# Side-chain changes in a nanobody against nucleoside 2-deoxyribosyltransferase

The target was nucleoside 2-deoxyribosyltransferase from Coccomyxa viridis.

Target sequence: MQPHIYLAGPTCFLGNARELYDDLKARCLTLGMVALSPCDSCVTDDGSAADAQSIRSRNLDMIKQCDAVLADLRPFRGPSADCGTVYECGYASALNKPVIAYYVWQDITYRDKVLAGISQDGAAIENFGLFDNVMLAAGLDSTHETPEDAVQALATRFNTISVPQHE

Starting nanobody, numbered sequentially rather than by an antibody scheme: QVQLVESGGGLVQAGGSLRLSCVVSGSISSNYVVGWYRQAPGKQRELVAAIDSEGNANYVDSVKGRFTISKDNAKKTVYLQMNSLKPEDTADYFCNLSEYGEYYSSVWGQGTQVTVSS

In silico complex, binder last:
Amino acid sequence: MQPHIYLAGPTCFLGNARELYDDLKARCLTLGMVALSPCDSCVTDDGSAADAQSIRSRNLDMIKQCDAVLADLRPFRGPSADCGTVYECGYASALNKPVIAYYVWQDITYRDKVLAGISQDGAAIENFGLFDNVMLAAGLDSTHETPEDAVQALATRFNTISVPQHE
Amino acid sequence: QVQLVESGGGLVQAGGSLRLSCVVSGSISSNYVVGWYRQAPGKQRELVAAIDSEGNANYVDSVKGRFTISKDNAKKTVYLQMNSLKPEDTADYFCNLSEYGEYYSSVWGQGTQVTVSS
């Protein structure tokens, strides 16, 4: 059985969302994994939008059916990853499913990103040296700068490709 | 600049075979993936097989064992050999080439129709 991978991220909101997800699906498939995207269920062909409850339920059901989550955790509309994506990562973690992230630059900390923003709210800024909030960043199975490296890491984890061994 | 041209579609009876070709023109990187997709009337386009620049190839379950994807680097052509065709395989077939580098690049062919009669 080919492992099923849920593609999480803000990519649905990008103008080229279908092309990016089609590329990730094809790359996963070449390495023996079947990827599913939220865009598969978000918009009907007639342009009508499903209600928010239905979208949430379908996305959570897709995660339940998948063996892992591949998550785009770039800063989105602020210093943190997209909150919907973070929620999906937490849901997968509670189901004991691997969460592997991409578009993560570990040398840019959450504190760096908050301080680069303009808002002063008087709250303390966490300073664990992590790229994002501790509840997200400390729970990931691995992080990568590129989607290609993250896909490779998933393939290695599921043993769908040969890892060179000394013999 | 990169262009894809599909060919080899047609009408075939169930149980028959067809070989699709996707000819790539223009310059491509050493880090690409080519996917064969299909779209039946009223359905969403679906990926059926993919091959990367390293030659790793795979298939979705519905075509595994019946379809074979391959490439010929000298001819810059990707093939889809479709055997044991079923009426459910009736669709427009498209190839897609995508490349990652400093910029994302994705190109589609115009498609070739496959019709499998019962």
């Amino acid at each position: 059985m080919q492992p099923h991978i849920y593609l999480a991220g803000p990519t649905c909101f990008l103008g080229n969302a279908r092309e990016l997800y089609d590329d990730l699906k094809a790359r996963c498939l070449t390495l023996g994994m079947v990827a599913l995207s939220p865009c598969d269920s978000c918009v009907t062909d007639d342009g009508s939008a499903a209600d928010a409850q239905s979208i949430r339920s379908r996305n959570l059901d897709m995660i339940k059916q998948c063996d892992a989550v591949l998550a785009d955790l770039r800063p989105f509309r602020g210093p943190s990853a997209d909150c919907g994506t973070v929620y999906e990562c937490g849901y997968a973690s509670a189901l004991n499913k691997p969460v592997i992230a991409y578009y993560v630059w570990q040398d840019i900390t959450y504190r760096d990103k908050v301080l680069a923003g303009i808002s002063q709210d008087g709250a303390a800024i966490e300073n664990f040296g992590l790229f994002d909030n501790v509840m997200l960043a400390a729970g990931l199975d691995s992080t990568h700068e590129t989607p290609e490296d993250a896909v490779q890491a998933l393939a290695t984890r599921f043993n769908t490709i040969s890892v060179p061994q000394h013999e | 600049q990169v262009q894809l041209v599909e060919s080899g579609g047609g009408l075939v009876q169930a149980g028959g075979s067809l070989r699709l070709s996707c000819v790539v023109s223009g310059s491509i990187s050493s880090n690409y993936v080519v996917g064969w997709y299909r779209q039946a009337p009223g359905k969403q386009r679906e990926l059926v097989a993919a091959i990367d620049s390293e030659g790793n190839a795979n298939y979705v379950d519905s075509v595994k064992g019946r379809f074979t994807i391959s490439k010929d680097n000298a001819k810059k052509t990707v093939y889809l050999q479709m055997n044991s065709l079923k009426p459910e395989d009736t669709a427009d077939y498209f190839c897609n080439l995508s490349e990652y580098g400093e910029y994302y690049s994705s190109v589609w062919g115009q498609g070739t129709q496959v019709t499998v009669s019962s």

All structures and binding outcomes here came from computation, and none was measured.

## Val33Leu and Ala50Tyr

Val33Leu in CDR1 and Ala50Tyr in CDR2 together gave a large predicted loss against the starting design. The binder's Val33 had rested against target Ala26 and Arg27, and its Ala50 against Ala26 and Leu29 on the same helix. With both enlarged, the nanobody could not be placed reliably. There was probably too little room against the helix, though either change could have been responsible. The starting design remained the current lead.

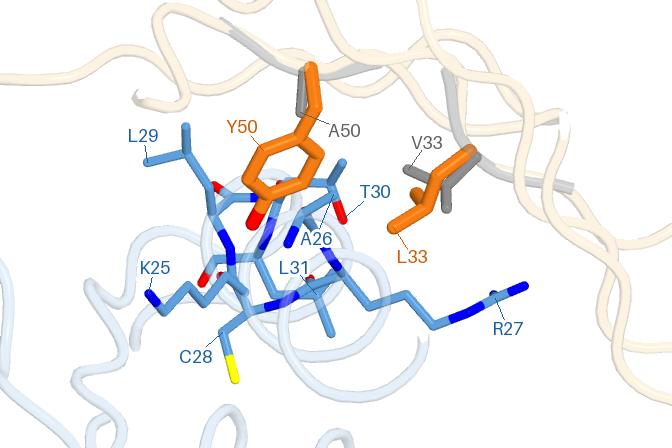
Val33Leu and Ala50Tyr are overlaid on the earlier pose near target Ala26, Arg27 and Leu29, with old side chains gray, new ones orange and target residues blue. The close-ups each come from a single predicted structure, whose polar contacts are dashed; a bond that most other predictions lack is treated as absent in the text.

## Asp52Asn

Asp52Asn, in CDR2, was predicted to diminish binding and was dropped. The neutral amide lay against target Thr30 just as the similarly shaped carboxylate had. Nearby, however, binder Asn58 lost contact with Thr30, and the backbone of binder Tyr59 lost its hydrogen bond to target Gln2. Removing the charge may have altered how CDR2 sat.

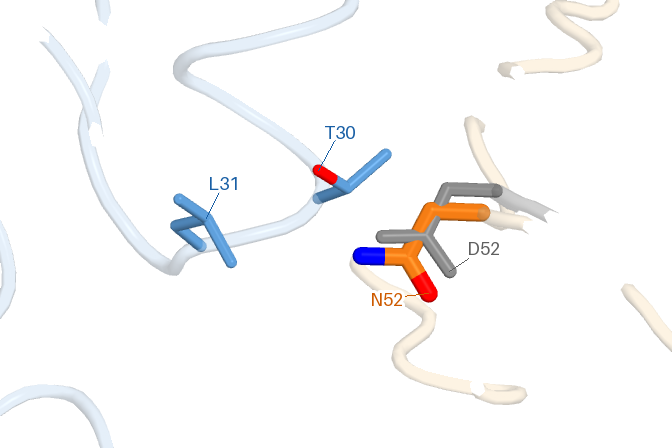
Asp52Asn is shown beside target Thr30 and Leu31.

## Tyr32Leu and Tyr100Phe

With Tyr32Leu in CDR1 and Tyr100Phe in CDR3, predicted affinity decreased. Tyr32 had only grazed target Arg27, and leucine made no lasting contact. Phe100 kept the tyrosine's contact with target Glu148 and also reached Asp23, Leu24 and Arg27. This broader packing did not explain the loss, and neither change was kept.

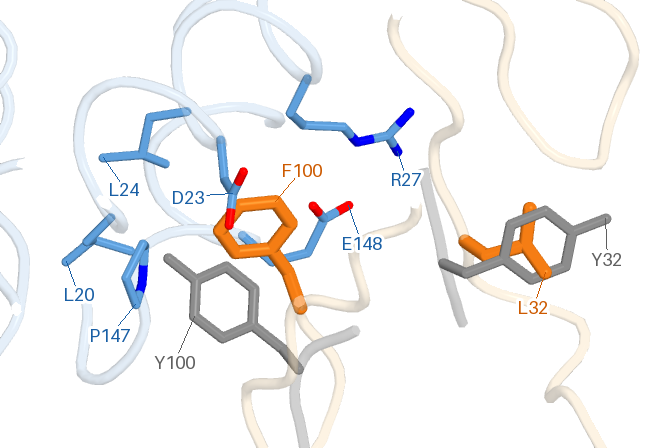
Tyr32Leu and Tyr100Phe appear with target Asp23, Leu24, Arg27 and Glu148.

## Asp52Asn and Gly101Pro

Pairing Asp52Asn with Gly101Pro in CDR3 produced a predicted loss, so the current lead stayed. Binder residue 52 still met target Thr30, and neither glycine nor proline at 101 engaged the target steadily. Since Asp52Asn had been unfavorable alone, it may have accounted for the result without any penalty from proline.

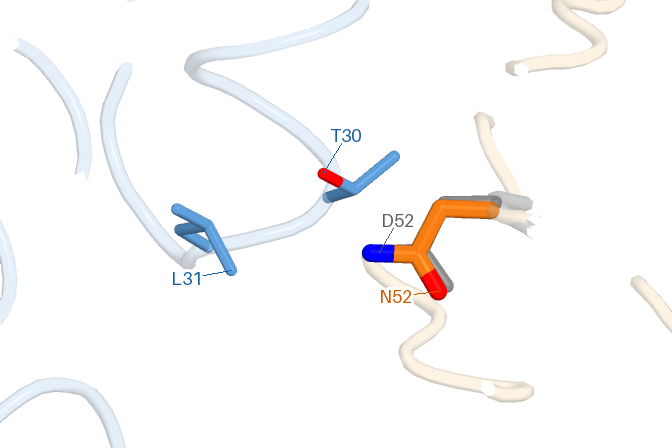
Asp52Asn is drawn next to target Thr30 and Leu31.

## Ser98Arg

Ser98Arg, in CDR3, was predicted to diminish binding sharply and was discarded. Serine had hydrogen-bonded to target Asp23. Arginine lay against Asp22 and Asp23 but formed neither that bond nor a salt bridge. Meanwhile binder Val33 moved from target Ala26 and Arg27 to Thr30, binder Ala50 left Ala26, and binder Asn58 gained hydrogen bonds to the target backbone at Leu29 and Thr30. The long side chain apparently displaced the nanobody along the helix, despite a charge that suited its acidic neighbors.

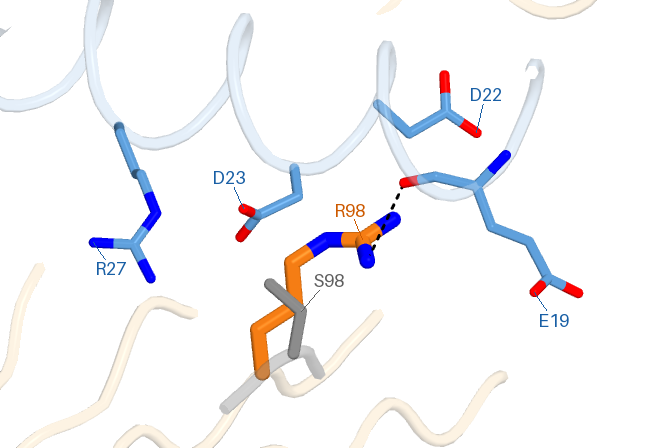
Ser98Arg is shown among target Glu19, Asp22, Asp23 and Arg27.

## Tyr100Leu and Tyr104Arg

The CDR3 changes Tyr100Leu and Tyr104Arg left predicted affinity about the same. Leu100 retained the contact with target Glu148 and added Arg27. Arg104 found no stable partner, whereas tyrosine had covered target Glu19, Leu20 and Asp23. The effects may have cancelled, or both may have been small. The current lead was retained.

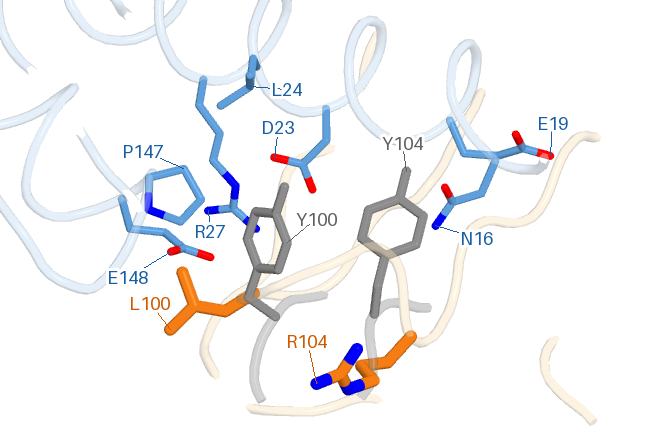
Tyr100Leu and Tyr104Arg appear with target Glu19, Asp23, Arg27 and Glu148.

## Asn58Trp

A large predicted loss followed from Asn58Trp in CDR2, and the change was rejected. Asparagine had hydrogen-bonded to target Gln2 while fitting against Leu29 and Thr30 near the helix's end. The tryptophan variant yielded no trustworthy bound structure. Its bulky ring probably could neither fit this space nor reproduce the amide's hydrogen bonding.

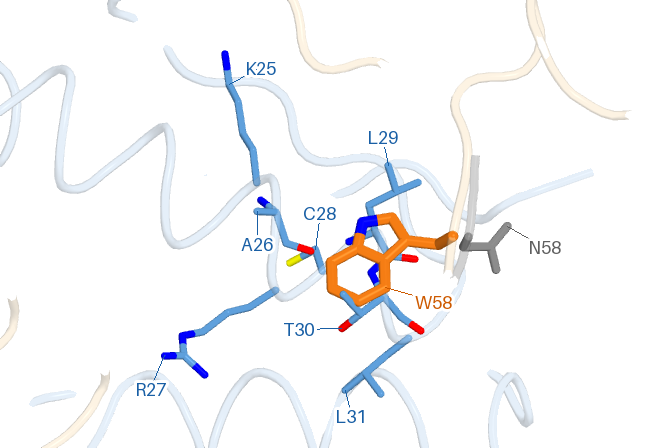
Asn58Trp is superimposed on the earlier pose beside target Leu29, Thr30 and Leu31.

## Tyr59Pro and Glu99Gln

Tyr59Pro in CDR2 and Glu99Gln in CDR3 were together predicted to boost binding, and this variant became the current lead. Proline gave up the backbone hydrogen bond to target Gln2 and only brushed Gln2 and Leu29. Residue 99 skimmed target Arg27 both before and after.

The new hydrogen bonds arose elsewhere: binder Asn31 to target Glu148, binder Asp52 to target Thr30, and binder Asn58 to the backbone of target Leu29, although Asn58 stopped packing against Thr30. Proline restricts the backbone and glutamine removes a negative charge near an acidic surface, so either could have helped the loops settle.

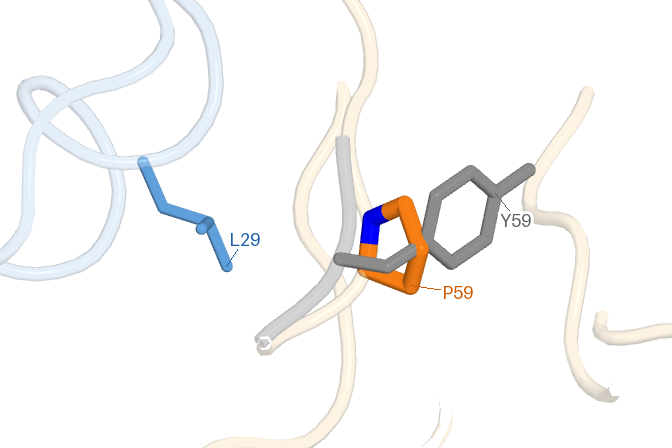
Tyr59Pro is shown near target Leu29.

## Ala50Tyr and Ser106Asn

Predicted affinity decreased steeply when Ala50Tyr was combined with Ser106Asn in CDR3, and neither was carried forward. In the current lead, Ala50 touched target Ala26 and Leu29, and Ser106 touched target Glu19. The variant had no dependable placement. Both variants bearing Tyr50 had now behaved this way, suggesting crowding at that position, although neither tested it alone.

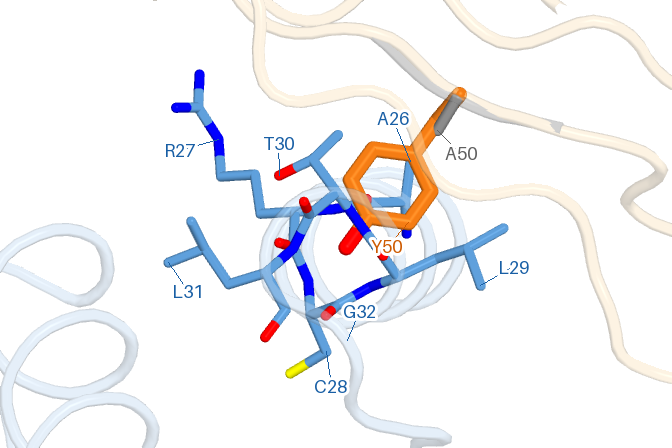
Ala50Tyr is laid onto the earlier pose near target Ala26, Leu29 and Thr30.

## Tyr100Arg

Tyr100Arg brought a predicted gain and joined the current lead. The binder's tyrosine had rested against target Arg27 and Glu148. Arginine instead formed a salt bridge with target Asp23 and a hydrogen bond with target Tyr103. Its reach and its charged, hydrogen-donating tip seemed to suit this site well enough to outweigh the nearby positive charge of target Arg27.

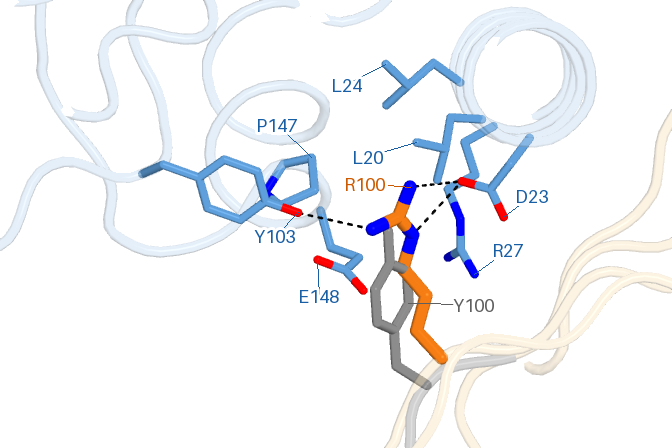
Tyr100Arg is drawn with target Asp23, Arg27, Tyr103 and Glu148.

## Asn31Arg and Tyr104Phe

With Asn31Arg in CDR1 and Tyr104Phe in CDR3, predicted affinity increased, and both entered the current lead. Asn31 had hydrogen-bonded to target Arg27 and Glu148. Arg31 bonded to Arg27 through its own backbone, still lay against Glu148, and reached target Asp149 to form a salt bridge.

Phe104 preserved the ring's packing over target Glu19, Leu20 and Asp23 but lost tyrosine's hydrogen bond to the Glu19 backbone. Binder Asp61 also lost contact with target Gln2. The new salt bridge was a plausible source of the gain, but the two changes were not separated.

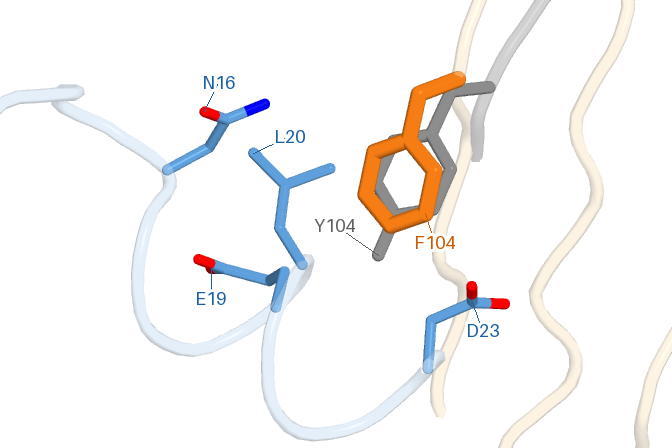
Tyr104Phe appears beside target Asn16, Glu19, Leu20 and Asp23.

## Val33Thr and Arg100Leu

Val33Thr with Arg100Leu was predicted to diminish binding greatly, so the current lead stood. Threonine, close to valine in size but polar, kept contact with target Ala26 and lost Arg27. Leu100 gave up the links to target Asp23 and Tyr103 and only grazed Arg27 and Glu148. Binder Arg31 also lost its bonds to target Arg27 and Asp149, and binder Asp52 its bond to Thr30, while framework Leu47 gained contact with target Lys25. Leu100 had been tolerated in an earlier pairing, so it could not safely be given all the blame.

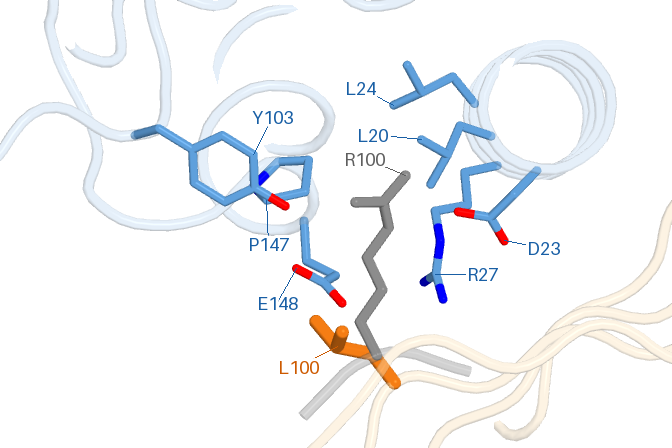
Arg100Leu is shown with target Asp23, Arg27, Tyr103 and Glu148.

## Val33Arg

On its own, Val33Arg caused a large predicted loss and was set aside. Valine had fitted against target Ala26 and Arg27, whereas arginine left the bound arrangement uncertain. A long, positive side chain would probably crowd the helix and could be repelled by Arg27. Alongside the leucine and threonine variants, this suggested a preference for a compact, nonpolar residue.

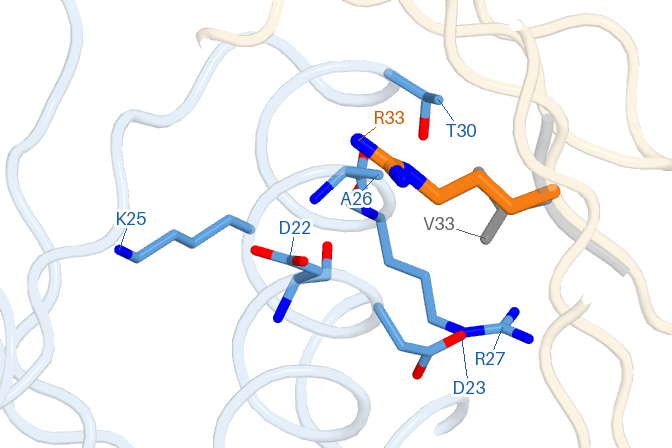
Val33Arg is overlaid on the earlier pose near target Asp23, Ala26, Arg27 and Thr30.

## Arg100Glu and Phe104Tyr

Arg100Glu and the reversion Phe104Tyr sharply decreased predicted affinity, and neither was kept. Glu100 lost the bonds to target Asp23 and Tyr103 and scarcely reached Glu148, while Tyr104 held only target Leu20. Binder Arg31 lost its contacts with target Arg27, Glu148 and Asp149, as framework Tyr37 and Leu47 picked up target Asp22 and Lys25, respectively. Because earlier leads had carried Tyr104, the likelier cause was repulsion between Glu100 and the target's Asp23 and Glu148.

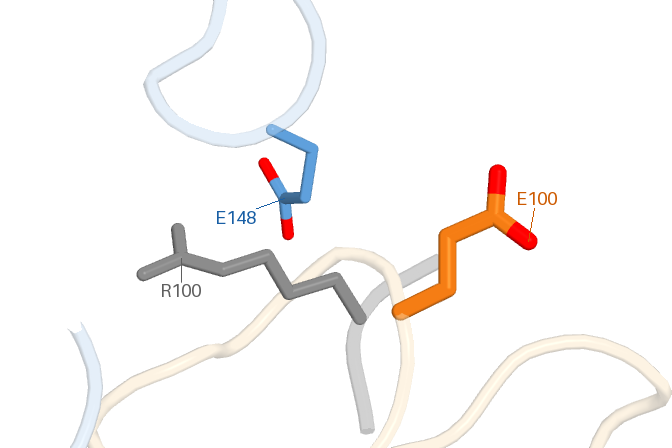
Arg100Glu is shown near target Glu148, with the old binder laid onto the new pose.

## Arg31Thr and Arg100Tyr

Arg31Thr with Arg100Tyr made little difference to predicted binding, and the current lead was unchanged. Thr31 kept the backbone hydrogen bond to target Arg27 but lost Glu148 and Asp149. Tyr100 exchanged the salt bridge with target Asp23 for a hydrogen bond, lost the bond to target Tyr103, and lay against Asp23, Arg27, Pro147 and Glu148. Binder Asp52 lost its hydrogen bond to target Thr30.

The contacts did not fully explain why losing the salt bridges cost so little. Tyrosine's packing and hydrogen bond, with less repulsion from Arg27, may have compensated.

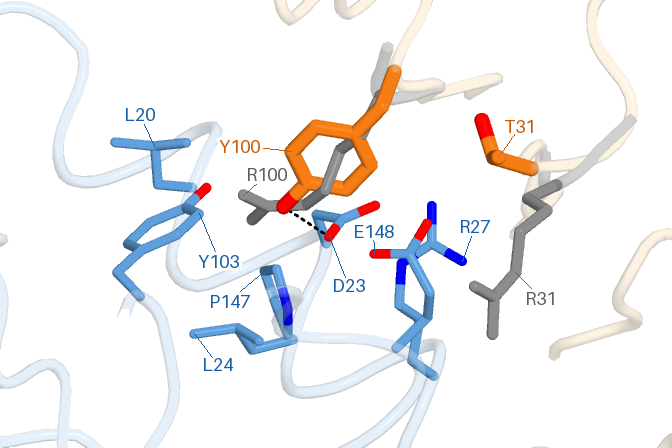
Arg31Thr and Arg100Tyr appear with target Asp23, Arg27, Pro147 and Glu148.

## Ala50Ile and Gln99Arg

Combining Ala50Ile and Gln99Arg gave a large predicted loss, and both were dropped. Ala50 had nestled against target Ala26 and Leu29, while Gln99 had only skirted target Asp23 and Arg27. No convincing complex emerged for the variant. Crowding by the branched isoleucine would agree with the Tyr50 variants, although Arg99 could also have contributed.

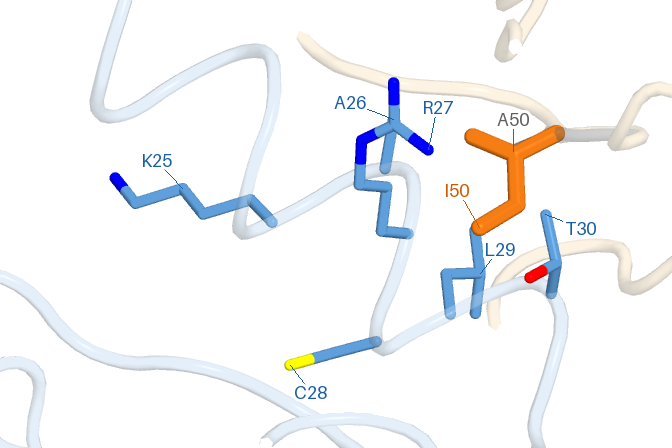
Ala50Ile is superimposed on the earlier pose beside target Ala26, Leu29 and Thr30.

## The final design: Asn31Arg, Tyr59Pro, Glu99Gln, Tyr100Arg and Tyr104Phe

The best design overall carried these five changes. It showed a large predicted gain over the starting nanobody, and its interface was modelled with confidence.

Final sequence: QVQLVESGGGLVQAGGSLRLSCVVSGSISSRYVVGWYRQAPGKQRELVAAIDSEGNANPVDSVKGRFTISKDNAKKTVYLQMNSLKPEDTADYFCNLSQRGEYFSSVWGQGTQVTVSS

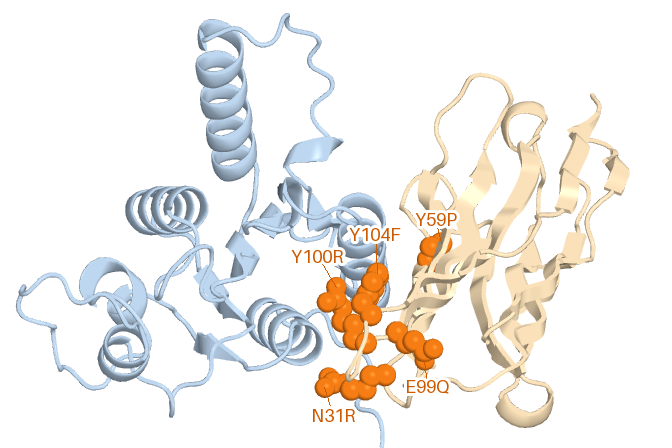
The whole final complex is shown with the target pale blue, the binder pale orange and the side chains that differ from the start as orange spheres.

## What the predictions favored

The predictions favored compact side chains against the target helix running from Arg18 to Leu31. On the binder, nonpolar Val33 and Ala50 covered target Ala26, Arg27 and Leu29, supported by framework Leu47 and Val60. Short polar residues supplied hydrogen bonds: Ser98 to target Asp23, Asp52 to target Thr30, and Asn58 to the target backbone at Leu29 and Thr30.

Longer side chains suited the surrounding acidic surface. Binder Arg31, Arg45 and Arg100 paired with target Asp149, Asp22 and Asp23, respectively, although Thr31 with Tyr100 served about as well. Position 100 did best with a side chain able to both pack and bond to Asp23. An aromatic ring at 104 covered target Glu19, Leu20 and Asp23 without being shown to be essential, and Pro59 and Gln99 were favored as a pair despite little direct contact.

Above all, the predictions argued against extra bulk at binder positions 33, 50, 58 and 98, since every variant that enlarged one of them had a large predicted loss. They also disfavored asparagine at 52 and, probably, negative charge at 100. Added positive charge appeared useful only where the side chain had room to reach an acidic partner without disturbing the close fit against the helix.